# A nanobody against the helical surface of bacteriohemerythrin

The target was a bacteriohemerythrin from Cohaesibacter, and the site was a largely helical patch of aromatic and charged side chains.

Target sequence: MTLIEWEEGRHLVGVDEMDSVHQEFTLIVNRLGETQDPSIFKSLFIQLLEHTQEHFALEDQLMEETGFRGFEDHREEHERVLKQMNYINEKVQAGNLDFGRAFVEDLPRWFDLHADTMDNALAVHLKAAPEADSFAV

Starting nanobody: EVQLVESGGGLVQPGGSLTLSCAASGFTVSDYIMAWYRQAPGKKRELVAGVFLAGSTAYMDSVKGRFTISRDNAKNSVYLQMNSLRAEDTAVYYCAAARGLSIIFDYWGQGTLVTVSS

Predicted structure:
Amino acid sequence: MTLIEWEEGRHLVGVDEMDSVHQEFTLIVNRLGETQDPSIFKSLFIQLLEHTQEHFALEDQLMEETGFRGFEDHREEHERVLKQMNYINEKVQAGNLDFGRAFVEDLPRWFDLHADTMDNALAVHLKAAPEADSFAV
Amino acid sequence: EVQLVESGGGLVQPGGSLTLSCAASGFTVSDYIMAWYRQAPGKKRELVAGVFLAGSTAYMDSVKGRFTISRDNAKNSVYLQMNSLRAEDTAVYYCAAARGLSIIFDYWGQGTLVTVSS
Repeated sequence: MTLIEWEEGRHLVGVDEMDSVHQEFTLIVNRLGETQDPSIFKSLFIQLLEHTQEHFALEDQLMEETGFRGFEDHREEHERVLKQMNYINEKVQAGNLDFGRAFVEDLPRWFDLHADTMDNALAVHLKAAPEADSFAV
Repeated sequence: EVQLVESGGGLVQPGGSLTLSCAASGFTVSDYIMAWYRQAPGKKRELVAGVFLAGSTAYMDSVKGRFTISRDNAKNSVYLQMNSLRAEDTAVYYCAAARGLSIIFDYWGQGTLVTVSS
């Protein structure tokens, strides 16, 4: 089942690095929604966890480097999601895929809300940041 | 204020059935992941069943096919139907609620005791 229908008018936040990892996230989530093979599901869930760790590390670094005022709240949400994802991964790797499937089916709702609120706020901040080296006089 | 109030626990013979109820106030159950946990004496609290935001349900292996979690949004309540009860199901059962994808359940009930004994 395709869980996230990628729509540029809805999902793009306008920062290339963030948009790229968001697209990759949707691909992994959709593969998890489509697979029936337990072995493939277990492997894809690890890929989801690893991608999410890298995704959040990228955003956390961008927030820290640019002095984003919402950094603490945004990072706390990232930590909460990773803690739950790790907990669910333990159930999945022990053979209980039902918790993994239920968690993955909730990801589209979380992704839409997180992208529309916290990631959009970060993207707006990054696009306005004066760090660009284009100060040609 | 937020409250979760469990009811329906009691003494039951092996093979019997019980329905646990969890009435929520102060928040809307459909906005939360709702779960039942249990804790037997001297053991860690363990996740028994969950109903997720999209409505999907999941169960620990030892209760699959015997237990059913359900959510009634009109009554703002969650239920655990427990069938074919075994002595190993004896525990205090807790209702818990978590917003979004959090593993730290924000709200817990007081617990209701289920004893399965002949």

Structures and effects alike were computed, not measured, each effect resting on a structure prediction model's assessment of the interface. Numbering is sequential along each chain and follows no antibody scheme.

In the starting design, the first baseline, the binder's CDR2 loop set F52 against target F99, A102, F103 and D106. Its CDR3 loop placed L101 on target F103 and W110, and I103 on target K83, Q84 and Y87.

## The CDR2 and CDR3 contacts

The first trial, G50→L/S102→A, was predicted to bind worse. Binder L50 leaned on target F99, which glycine had only grazed, while binder F52 lost that contact, suggesting crowding. A backbone hydrogen bond to target Q84 passed from binder position 102 to L101. Neither mutation was kept.

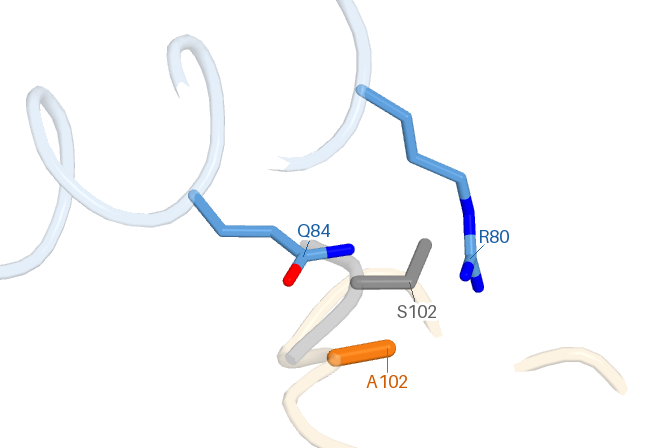
Binder S102→A beside target R80 and Q84, with the old side chain gray, the new one orange and target residues blue. Here and below, any dashes link polar atoms that lie close in one sampled model; a bond that most other predictions lack is treated as absent in the text.

For L53→R/S56→D/A58→M, expected binding was far weaker than the baseline's. The model could not place this variant reliably, and it was dropped. Binder L53 had touched target R109, and S56 had hydrogen-bonded to target E105, so both new charges may have met repulsion.

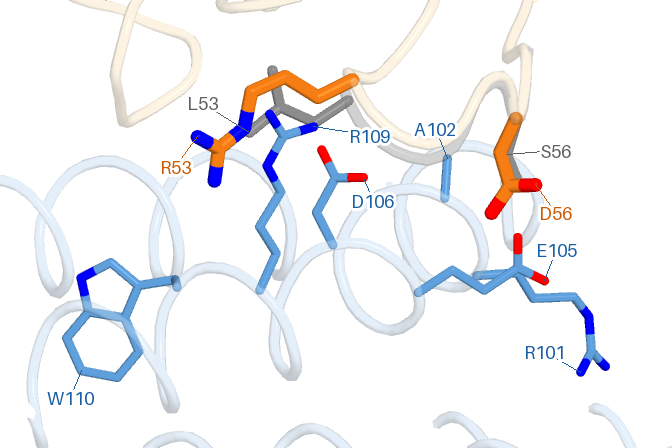
Binder L53→R/S56→D laid onto the earlier pose, near target E105, D106 and R109.

For R99→K/I103→M, the model expected binding to rise. Binder position 99 had no lasting target contact with either side chain. M103 kept the backbone hydrogen bond to target Q84 and the packing against Y87 but left K83, while binder M60 reached target F99. These shifts did not clearly explain the gain. The variant became the baseline.

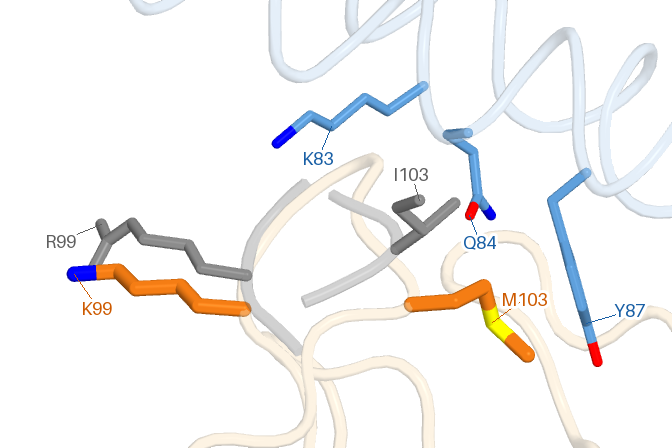
Binder R99→K/I103→M with target K83, Q84 and Y87.

## Around target A102 and D106

The F52→N/L53→I variant was predicted to bind far worse. No dependable bound structure emerged, and the baseline stood. Asparagine could hardly cover the surface that binder F52 had spanned, though the branched I53 may also have disturbed the backbone hydrogen bond to target D106.

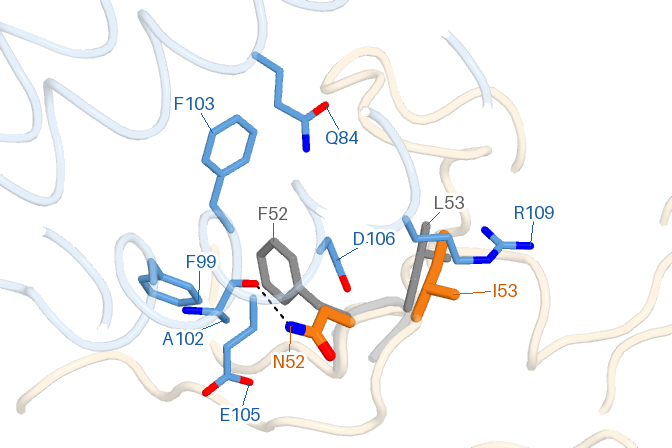
Binder F52→N/L53→I with target F99, A102, F103 and D106.

For F52→N/M103→N, binding was expected to be weaker than the baseline's. Binder N52 hydrogen-bonded to target E105 and the A102 backbone but abandoned the F99 and F103 rings. Binder N103 lost hold of target Q84 and Y87. New polar bonds apparently did not repay the lost nonpolar packing, and the pair was discarded.

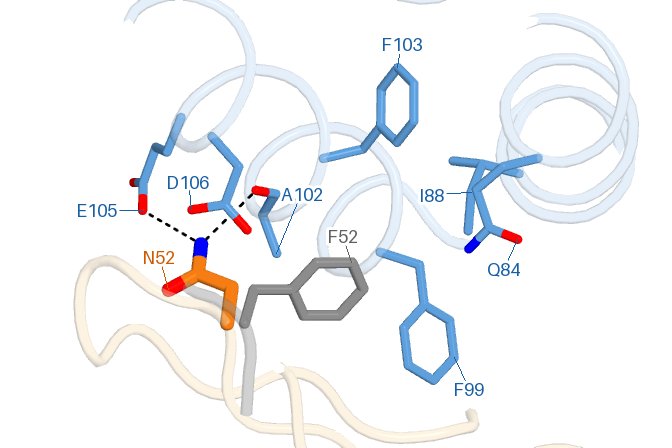
Binder F52→N with target F99, A102, F103 and E105.

With L53→E/A54→Y, the model expected binding to fall sharply. Both original residues had hydrogen-bonded through their backbones to target D106. The rejected variant's position was uncertain, but an acid and a bulky ring plausibly suited this close approach to a carboxylate poorly.

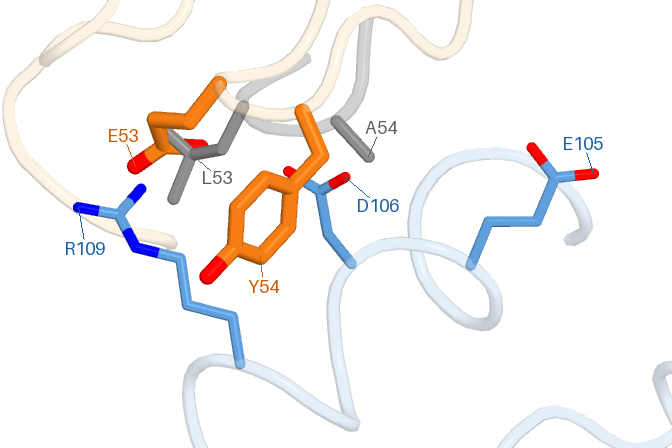
Binder L53→E/A54→Y with target E105, D106 and R109.

## The CDR2 flank and its neighbours

The I33→F/A58→V variant was modelled as binding far worse. In CDR1, F33 lost the faint contacts of I33. Binder V58 still lay against target D98 and F99, but neighbouring Y59 lost its backbone hydrogen bond to target N96, and binder F52 left target F99. Added bulk may have nudged CDR2 away. The baseline was retained.

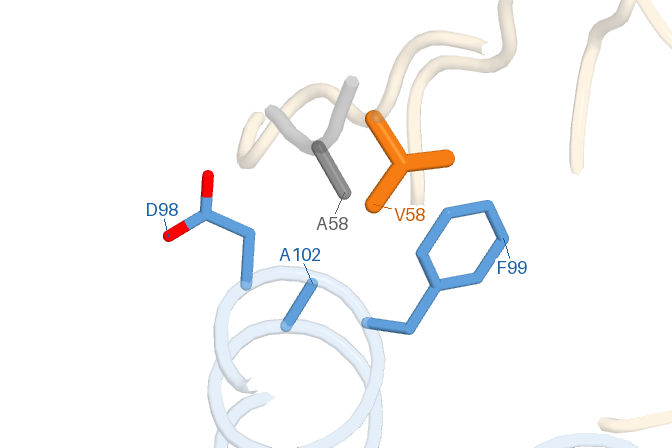
Binder A58→V with target D98, F99 and A102.

For A58→E/M103→I, expected binding was far weaker than the baseline's. The variant had no trustworthy placement and was set aside. Since the starting design had accommodated I103, suspicion fell on binder E58, which would bring a negative charge beside target D98.

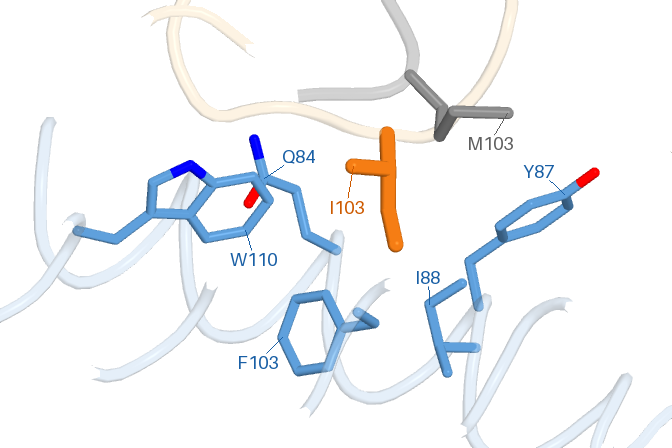
Binder M103→I with target Q84, Y87 and I88.

For S56→H/T57→Y, the model expected binding to fall. Binder H56 preserved the contact with target A102 and the hydrogen bond to E105, while binder Y57 lost only a glancing touch on target D98. The contacts left the decline unexplained, and neither mutation was carried forward.

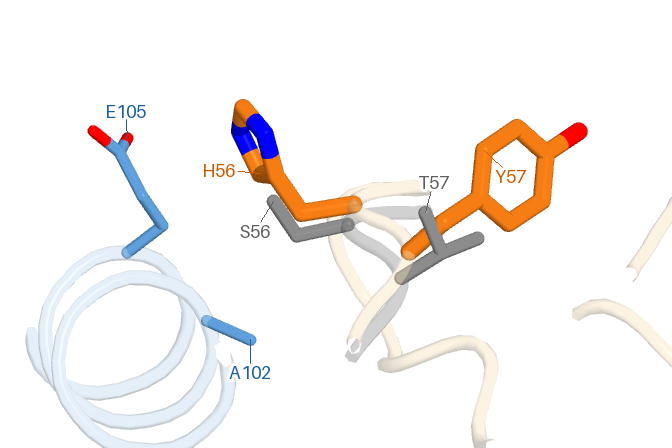
Binder S56→H/T57→Y with target A102 and E105.

## The aromatic patch and the periphery

The F52→Y/G100→S/L101→Y variant was predicted to bind far worse. It could not be positioned with confidence and was dropped. Binder F52 and L101 had both rested on target F103, where tyrosines may have been too large or polar. Replacing G100, which had no steady contact, could also have restricted the loop.

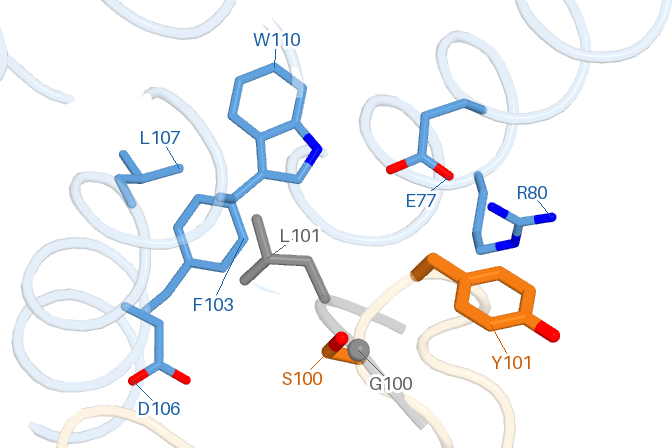
Binder G100→S/L101→Y laid onto the earlier pose, near target F103, D106 and W110.

For T57→L/A98→G, expected binding was stronger than the baseline's. Neither new residue engaged the target consistently, yet binder Y59 gained a backbone hydrogen bond to target D98, and binder M103 reached target F99. The benefit was probably indirect, perhaps through the seating of the loops. Both mutations entered the baseline.

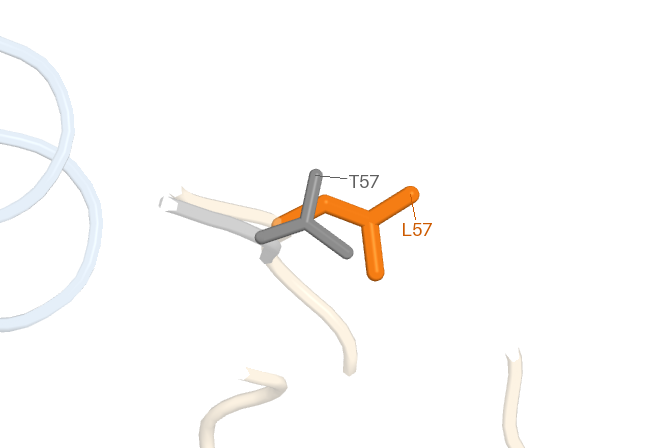
Binder T57→L, with no target residue near enough to draw.

## The charged edges and the Q84 helix

With S56→R/S102→T/M103→I, the model expected binding to rise. Binder R56 replaced serine's hydrogen bond to target E105 with a salt bridge and packed against target R101 despite their like charges. Binder T102 hydrogen-bonded to target R80, which serine had only brushed, and I103 exchanged target F99 for I88. The backbone at binder L101 and I104 gained bonds to target R80 and Q84, respectively. No mutation could be credited alone, and all three joined the baseline.

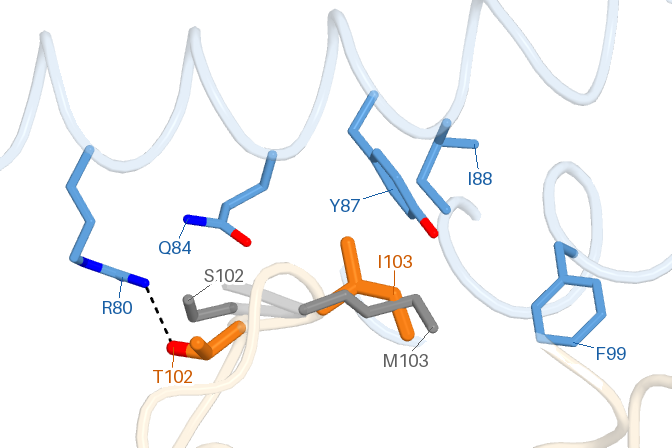
Binder S102→T/M103→I with target R80, Q84, Y87 and I88.

The R56→N/I104→D variant was predicted to bind far worse. Binder N56 held target E105 by a hydrogen bond in place of the salt bridge. Binder D104 formed a salt bridge with target K83 but surrendered isoleucine's contacts with Q84 and Y87. The new ion pair apparently could not offset these losses, and the baseline stayed.

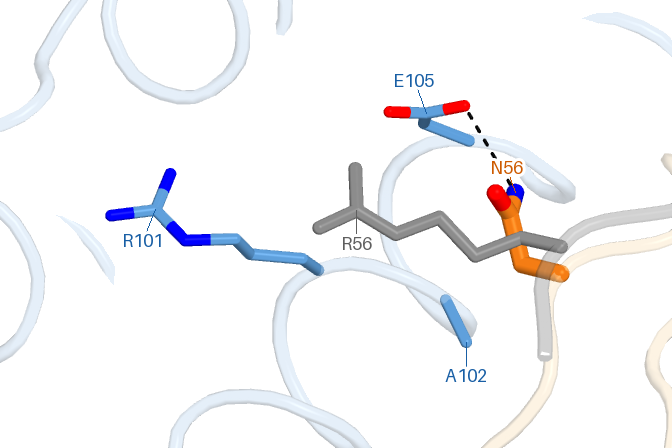
Binder R56→N with target R101, A102 and E105.

For R56→S/I103→L, binding was expected to be weaker than the baseline's. Serine also gave up the salt bridge to target E105, a plausible cost. Binder L103 kept its backbone bond to target Q84 but no longer packed against it, and binder T102 switched its hydrogen bond from target R80 to Q84. The pair was not kept.

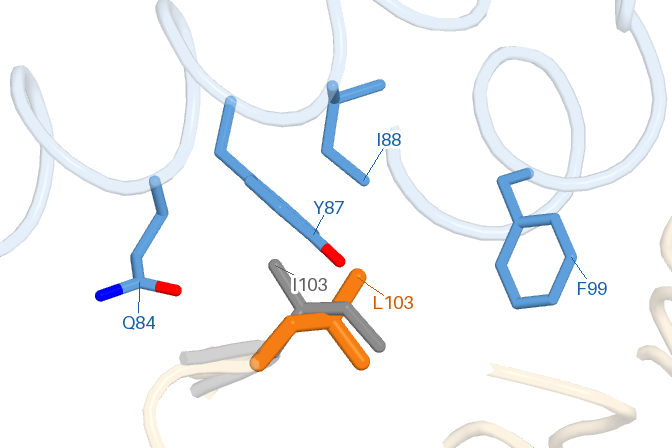
Binder I103→L with target Q84, Y87 and I88.

For A58→H/I104→F, the model expected binding to fall steeply. Binder H58 lost contact with target D98, and Y59 lost its backbone bond to target N96, as it had alongside V58. Binder F104 lost target Y87 and the backbone bond to Q84. The rings may have fitted less well than the smaller side chains, and both were discarded.

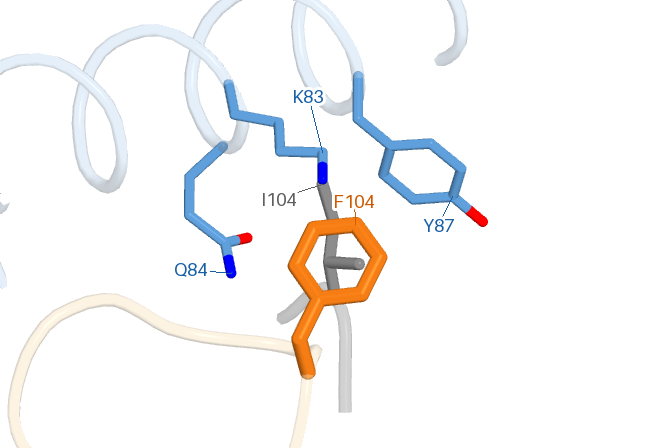
Binder I104→F with target K83, Q84 and Y87.

The L53→N/L101→D variant was computed to bind far worse. The binder shifted on the target. Its N53 added hydrogen bonds to target D106 and R109, but D101 left target R80, F103, D106 and W110 for L113. A carboxylate was probably a poor substitute for leucine between aromatic rings and another acid. The baseline was unchanged.

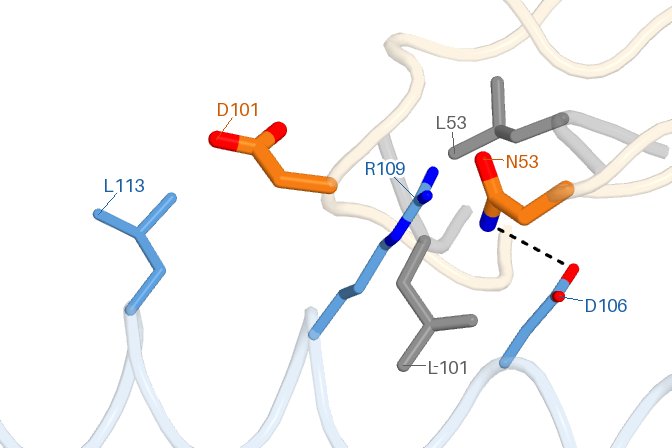
Binder L53→N/L101→D near target D106, R109 and L113, with the old binder laid onto the new pose.

## The whole interface

The best design carried S56→R/T57→L/A98→G/R99→K/S102→T, with position 103 back at isoleucine. It was predicted to bind far better than the start, through a confidently modelled interface.

Final sequence: EVQLVESGGGLVQPGGSLTLSCAASGFTVSDYIMAWYRQAPGKKRELVAGVFLAGRLAYMDSVKGRFTISRDNAKNSVYLQMNSLRAEDTAVYYCAAGKGLTIIFDYWGQGTLVTVSS

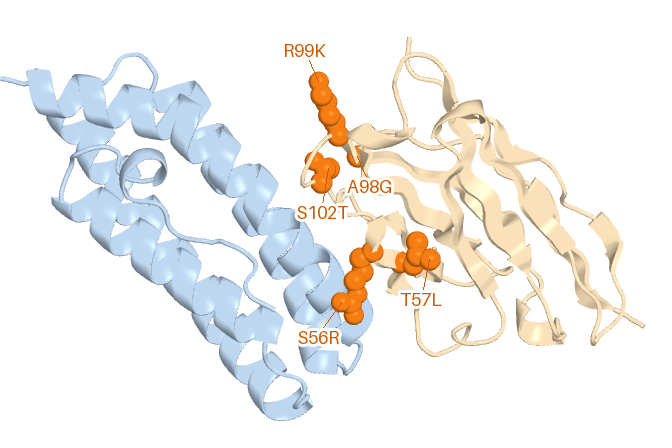
The final complex, with the target pale blue, the binder pale orange and side chains that differ from the start as orange spheres.

Because mutations came in groups, the preferences at each position were inferences. The predictions favored a nonpolar core: binder F52 on target F99 and F103, binder L101 on target F103 and W110, and binder I103 and I104 along target Q84 and Y87, with methionine also accommodated at 103. Around it they favored backbone hydrogen bonds from binder L53 and A54 to target D106, a small alanine at binder 58, arginine at 56 facing target E105, and threonine at 102 facing target R80. They disfavored bulk at binder 58, acids near target D98, E105 or D106, and polar replacements in the core, even those that made new hydrogen bonds or a salt bridge.